Side-chain swaps in a minibinder against a Sel1 repeat-containing protein

A glutamine stands out at this site on the target, a Sel1 repeat-containing protein: it is polar, sits among largely greasy neighbours, and hydrogen-bonds to a serine of the 63-residue starting binder. All structures and binding effects described here come from computation, and none has been measured in a lab.

Target sequence: MNRTGRILALGCLLLLQPLLAHAQAGGNSLLIPAMGRCTLNTQPQDVTQALAACQKAADEGDAQAQYELGEFYYDGKNAPRDLNQALSYFEKASLQGHAQAQFKLGTMFFHGEGVQANNIQAYIVLKMAAVNGAEDALDTADEVSETMSREDLETATQVLGQIFRKYLMELQSADGRTPFSPLP

Starting binder: GMTNKEAREEVEEEVYENAPPDGFDTKEQLIEFLNTLLDLLEKAGLSPESAKFLAILAFGTLQ

Structure prediction before any mutation:
Amino acid sequence: MNRTGRILALGCLLLLQPLLAHAQAGGNSLLIPAMGRCTLNTQPQDVTQALAACQKAADEGDAQAQYELGEFYYDGKNAPRDLNQALSYFEKASLQGHAQAQFKLGTMFFHGEGVQANNIQAYIVLKMAAVNGAEDALDTADEVSETMSREDLETATQVLGQIFRKYLMELQSADGRTPFSPLP
Amino acid sequence: GMTNKEAREEVEEEVYENAPPDGFDTKEQLIEFLNTLLDLLEKAGLSPESAKFLAILAFGTLQ
């Protein structure tokens, strides 16, 4: 799903939100706000509760929670930096299409943070992050490409070409829509 | 460490645990596509773990 699919997905998400809000939501759920959410960009005194919520949600497969835990271990602000844990959580979120996690993961592959540096892997992941909506990843992908041999860049481009050709063929064959076609 | 054969087996298992995405008529067609990606990455010298991760990432993009 690329930038055009972003617009369509946003519309579908809005339609789904009323259904989620109306289910099981009784009056007693009106006060499950930030304390029940995984948001680690919060006040220091709230970090412990937010961390517990993030851990629970991440264990249940929530990609945003996995991303938040990755950031928590990566930045070293409220705990010693743990690049192995950061890498693990960013990988989990990335496999679910979380664009910012893919962006961070690609940067870690580029700089060898918690993993041996690999420019092919970094380049591919950064381009995927941009497709999923982290457009700033393109600038970093350009930096990576400047350090790659011609052979490695050709390999990475060939892999991306295979992925994107299949994706574009699927969109073109469905109903004539392209990623940038307006809604009817 | 993981071997290239084990990486291919784990990718295949992931495919069989999920419905094929739109654009693939069969799970076998998707596996052939992902094996093409794995072959390219192996030739480039990526570890089997890295190649598996990228193949599964590509698979998730097509979902």

That glutamine is target Gln121, and its partner is binder Ser50. Each design makes one swap in the binder and is compared with the parent sequence, meaning the best design up to that point.

1. D22Y replaces binder Asp22, a loop residue lying near the like charge of target Glu170. If tested, it should come out behind the parent sequence. The variant has no dependable binding pose, so contacts cannot explain why removing an apparent repulsion fails to help.

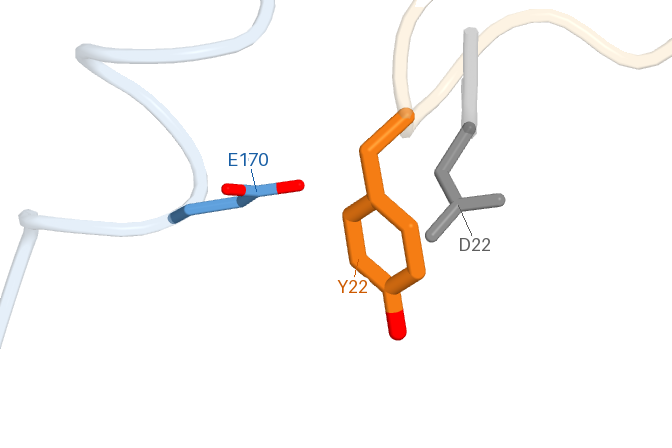
D22Y beside target Glu170, with the old side chain in gray, the new one in orange and target residues in blue. The close-ups each come from a single predicted structure, whose polar contacts are dashed; the description keeps to bonds found in a majority of the models.

2. L54N changes Leu54 in the binder's third helix, which rests against target Gln121 and Ile124. Predicted binding trails that of the parent sequence by a wide margin. The complex cannot be placed reliably. A polar amide is probably a poor substitute for leucine's close nonpolar fit against target Ile124.

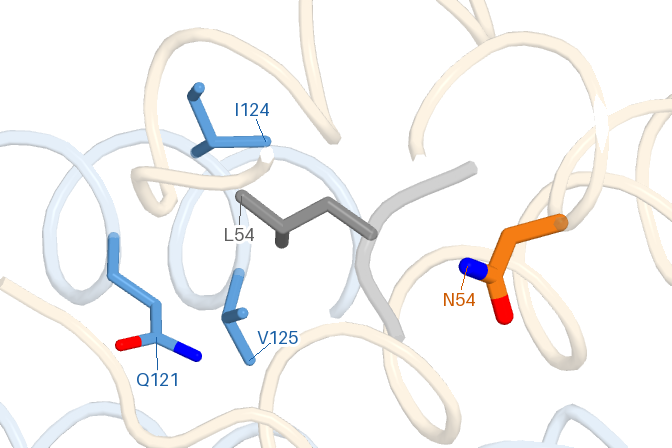
L54N laid onto the parent's pose, with target Gln121, Ile124 and Val125.

3. L62E puts an acid in place of Leu62, a third-helix binder residue that just grazes target Ile163, Lys166 and Tyr167. In the modelled complex, this is an affinity-reducing change. No trustworthy pose emerges, so there is no evidence of a salt bridge to target Lys166. The nonpolar neighbours may make a charge costly here.

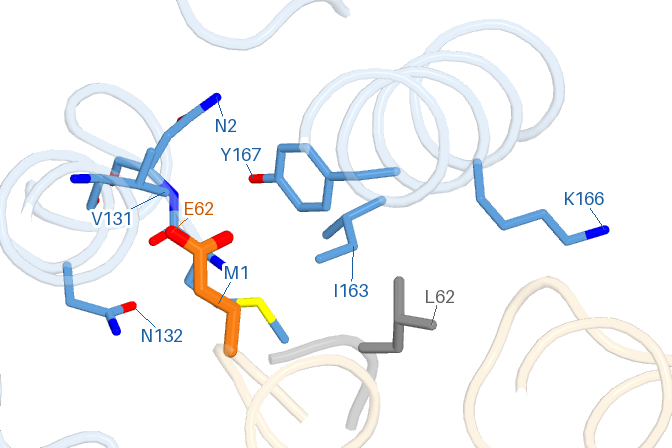
L62E superimposed on the parent's pose, with target residues including Ile163, Lys166 and Tyr167.

4. L54S puts serine in place of binder Leu54, the contact for target Gln121 and Ile124. Introducing it decreases predicted affinity, and the binding geometry becomes uncertain. Serine is small and polar, so it likely leaves bare the surface that leucine covers.

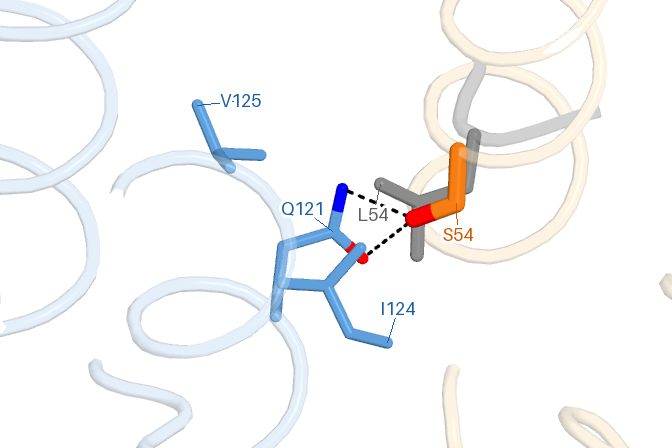
L54S with target Gln121, Ile124 and Val125.

5. Q63I alters the binder's last residue, Gln63, which only brushes target Met1. In a test, it should finish about level with the parent sequence. The isoleucine finds no lasting partner on the target, so its extra hydrophobicity presumably goes unused. The starting binder remains the parent.

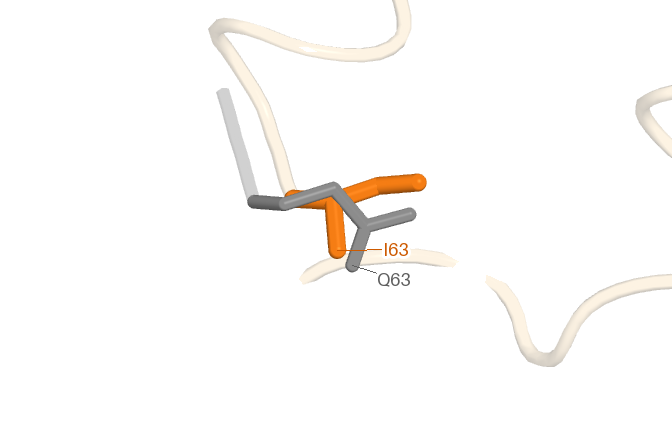
Q63I, with no target residue near enough to draw.

6. L37I exchanges Leu37 in the binder's second helix, seated against target Val159 and Gln162, for its isomer. Computed binding surpasses that of the parent sequence, and the swap is carried forward. Binder Ile37 makes only light contact with target Val159, Gln162 and Ile163, which does not account for the gain. Branching closer to the backbone may suit the local packing.

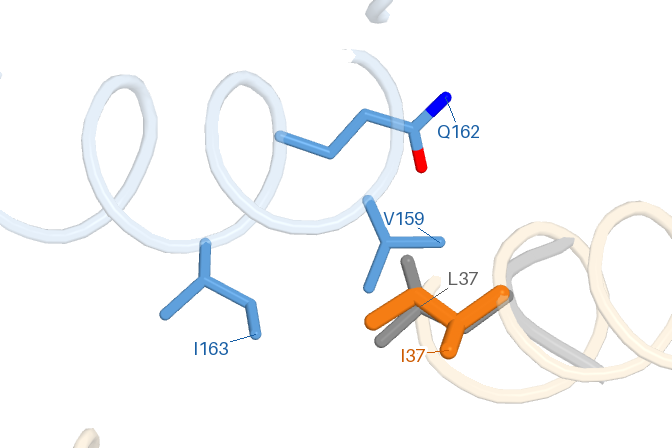
L37I with target Val159, Gln162 and Ile163, the old binder laid onto the new pose.

7. K52L replaces Lys52, a third-helix binder residue with no persistent target contact. The prediction is an affinity-reducing change. The new leucine meets target Ile7, and the binder shifts position. One reading is that this extra hydrophobic contact comes at the expense of the fit across the main site.

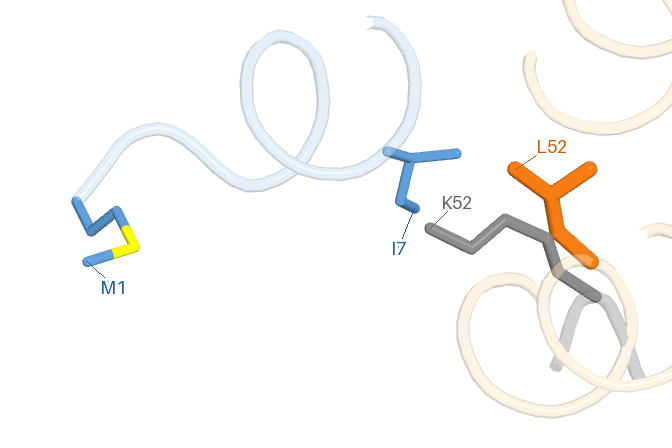
K52L with target Met1 and Ile7.

8. I37H puts histidine where binder Ile37 lightly touches target Val159, Gln162 and Ile163. Introducing it sharply decreases expected affinity, and no reliable pose remains. Since both leucine and isoleucine are accommodated, the position seems to want an aliphatic side chain, and a flat, polar ring is a poor match.

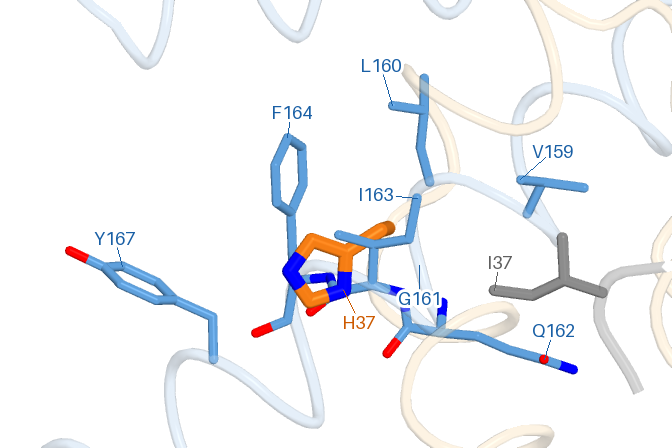
I37H laid onto the parent's pose, with target residues including Val159, Gln162 and Ile163.

9. E17V changes Glu17 in the binder's first helix, which has no regular partner on the target. If tested, it should come out roughly even with the parent sequence. Valine does not engage the target either, which probably explains the indifference. The swap is not kept.

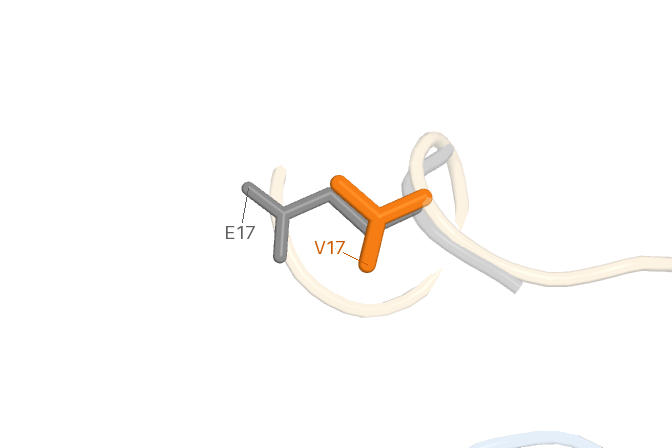
E17V, with the old binder laid onto the new pose and no target residue within drawing range.

10. F53V shrinks Phe53 in the binder's third helix, whose ring nestles among target Glu91, Leu95, Leu105 and Phe109. Modelled binding falls far short of the parent sequence's, and the placement of the binder is unresolved. Valine is still hydrophobic, so the likely problem is that it is too small to span this patch.

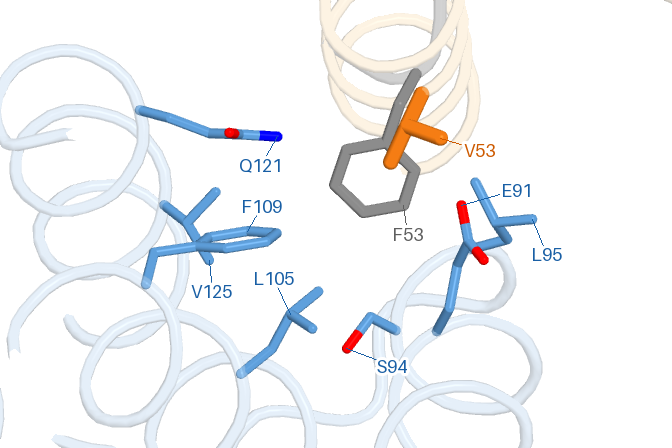
F53V with target residues including Glu91, Leu95, Leu105 and Phe109.

11. L54F enlarges binder Leu54, next to target Gln121 and Ile124. This is computed to be an affinity-reducing change. Phenylalanine reaches the same residues, but the pose moves: binder Leu46 picks up target Gln121, while binder Thr61 loses target Met128. Together with the asparagine and serine results, this suggests that the position needs both leucine's nonpolar character and its size.

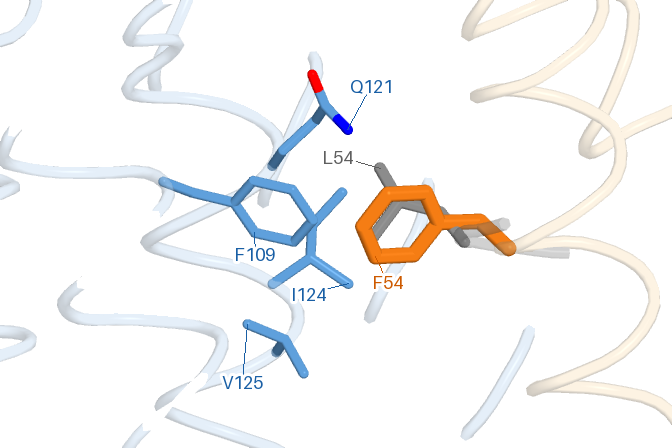
L54F with target Phe109, Gln121, Ile124 and Val125.

12. L41M replaces Leu41 in the binder's second helix, which leans on target Val159. Introducing methionine greatly decreases predicted affinity. There is no credible pose to explain so large an effect from a conservative swap. Possibly the longer, more flexible chain cannot reproduce the compact fit of a branched leucine.

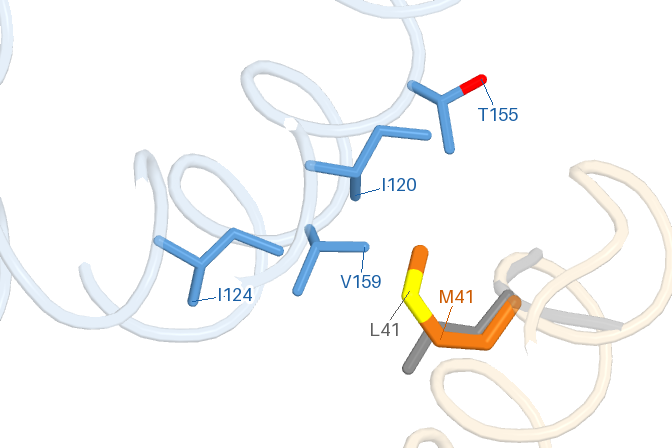
L41M overlaid on the parent's pose, with target Ile120, Ile124, Thr155 and Val159.

13. L41E puts glutamate at the same binder position, where leucine contacts target Val159. In a test, it should land far behind the parent sequence. The pose is again undetermined. Glutamate, like methionine, lacks leucine's shape, and it probably adds the cost of burying a charge against nonpolar surface.

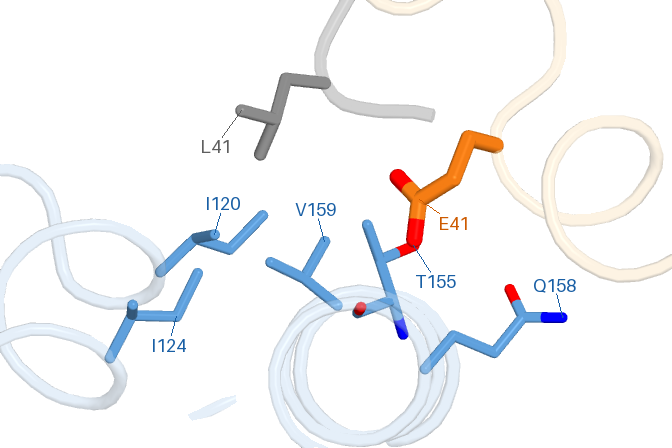
L41E overlaid on the parent's pose, with target Ile120, Ile124, Thr155, Gln158 and Val159.

14. F53Q trades the ring of binder Phe53, which contacts target Glu91, Leu95, Leu105 and Phe109, for an amide. Predicted binding lags far behind that of the parent sequence, with no convincing arrangement of the complex. Neither a small hydrophobe nor a longer polar chain stands in for the ring, so broad nonpolar coverage appears to matter.

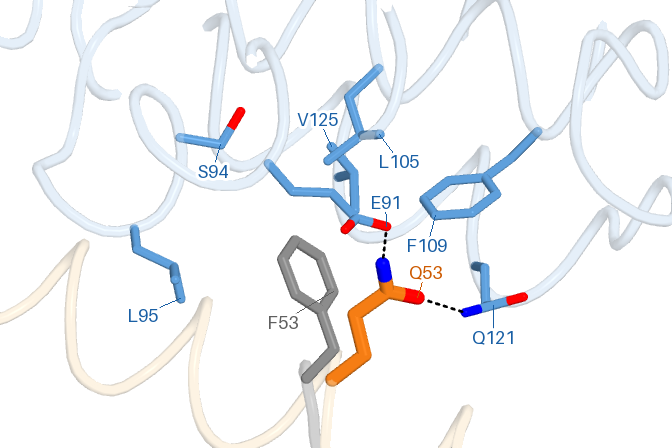
F53Q among target residues including Glu91, Leu95, Leu105 and Phe109.

15. E10G removes the side chain of Glu10, a first-helix binder residue without sustained target contact. The modelled change is about affinity-neutral, and the parent sequence stays as it is. Glycine makes no stable contact either. It often destabilizes helices, but any such cost does not show in this comparison.

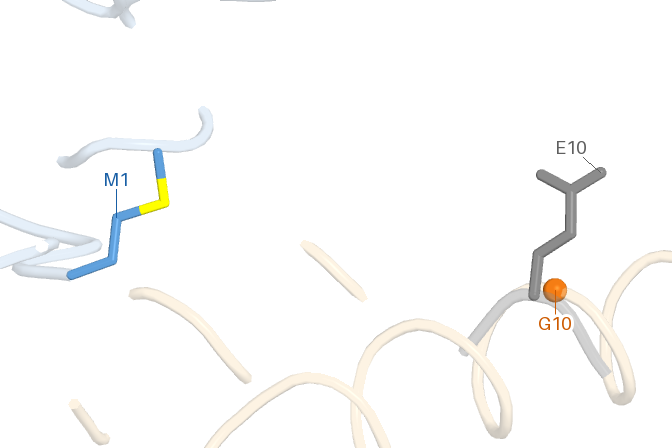
E10G with target Met1.

16. D25F places an aromatic ring at binder Asp25, a loop residue with no consistent hold on the target. Introducing it greatly increases predicted affinity, and it joins L37I in the parent sequence. Binder Phe25 lies against target Lys166, and neighbouring Phe24 gains contacts with target Met169, Glu170 and Ser173, although binder Leu57 loses target Met128. The hydrocarbon stem of a lysine is a good surface for a ring, and the added contacts suggest that the loop as a whole settles more closely onto the target.

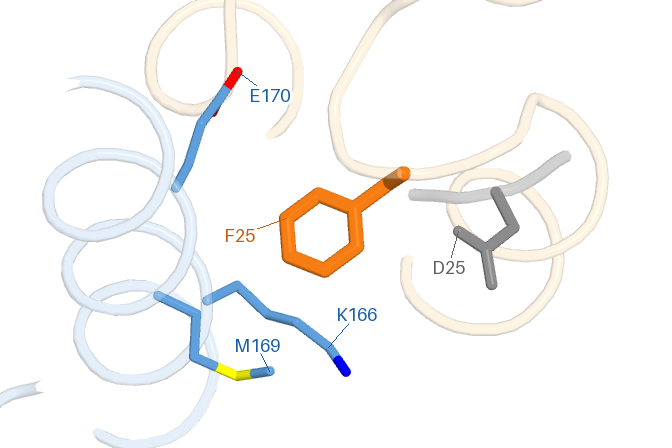
D25F with target Lys166, Met169 and Glu170, the old binder laid onto the new pose.

17. T36N changes Thr36 in the binder's second helix, which skims target Gln162. If tested, it should come out about level with the parent sequence. Asparagine touches the same glutamine just as lightly, and binder Leu57 regains target Met128 without a clear benefit. Either small polar residue seems acceptable here, and threonine stays.

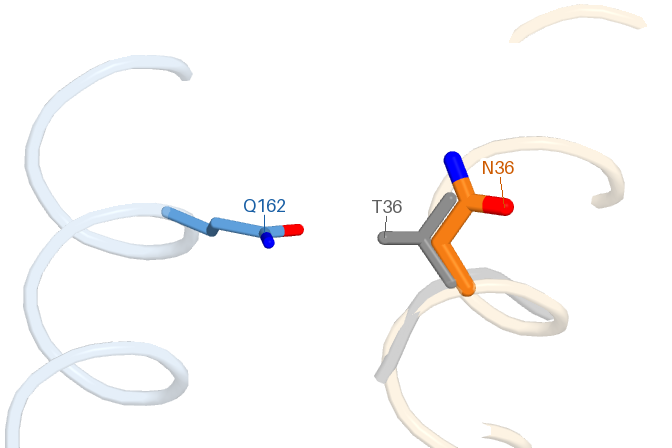
T36N beside target Gln162.

18. F33I replaces Phe33 in the binder's second helix, which in the current parent contacts target Gln162, Ile163 and Lys166. Computed binding far surpasses that of the parent sequence, and the swap is kept. Binder Ile33 rests against target Arg165, and the pose shifts. Binder Phe24 gains target Lys166, binder Phe25 gains target Arg165, and binder Thr36 sits more firmly on target Gln162. In exchange, binder Phe24, Ala44 and Thr61 lose target Ser173, Thr155 and Met128, respectively. The smaller side chain may give the aromatic loop and second helix room to seat better.

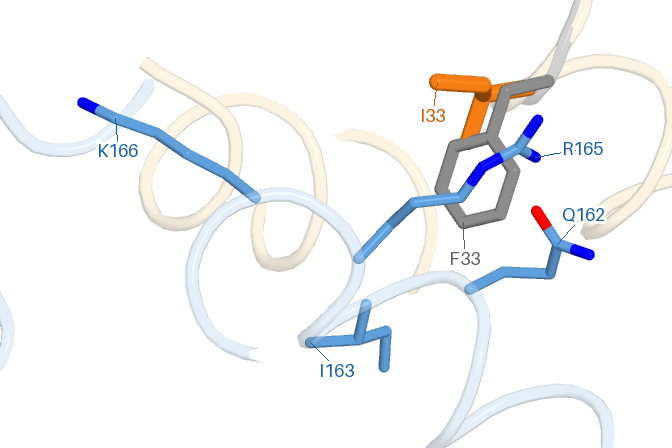
F33I with target Gln162, Ile163, Arg165 and Lys166.

The best design overall is L37I/D25F/F33I. It is predicted to bind far better than the starting binder, and its interface is modelled with confidence.

Final sequence: GMTNKEAREEVEEEVYENAPPDGFFTKEQLIEILNTILDLLEKAGLSPESAKFLAILAFGTLQ

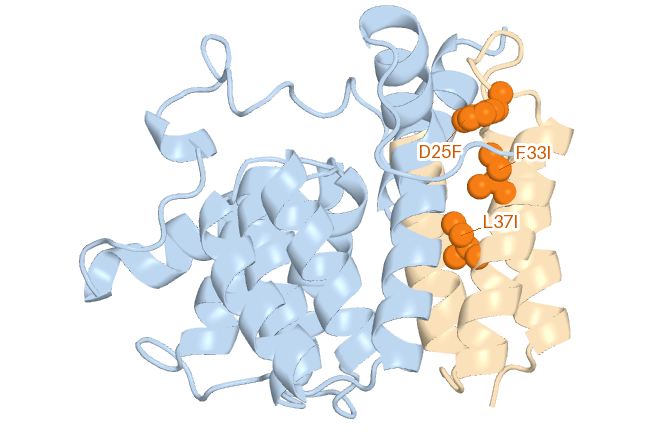
The whole final complex, with the target in pale blue, the binder in pale orange and the side chains changed by L37I/D25F/F33I as orange spheres.

For this target, the predictions favor a mostly nonpolar binding face with closely matched side-chain sizes. On the binder's third helix, that means an aromatic ring at position 53 for the patch around target Leu95, Leu105 and Phe109, and leucine at 54 against target Gln121 and Ile124. Binder Ser50 keeps its hydrogen bond to target Gln121, though no swap probes its value.

On the second helix, they favor branched aliphatic residues: isoleucine at 33 by target Arg165, and isoleucine at 37 and leucine at 41 by target Val159. In the preceding loop, binder Phe24 and Phe25 together cover target Arg165, Lys166 and Met169. The preference for isoleucine at 33 is seen only with Phe25 already present.

The predictions argue against polar or charged residues at binder positions 37, 41, 53 and 54, and against glutamate at 62. Hydrophobicity alone is not enough, since tyrosine at 22, methionine at 41, leucine at 52, valine at 53 and phenylalanine at 54 all lower expected affinity. Positions 10, 17, 36 and 63 tolerate the one swap tried at each. Nonpolar side chains are favored where their shape matches the target surface they face.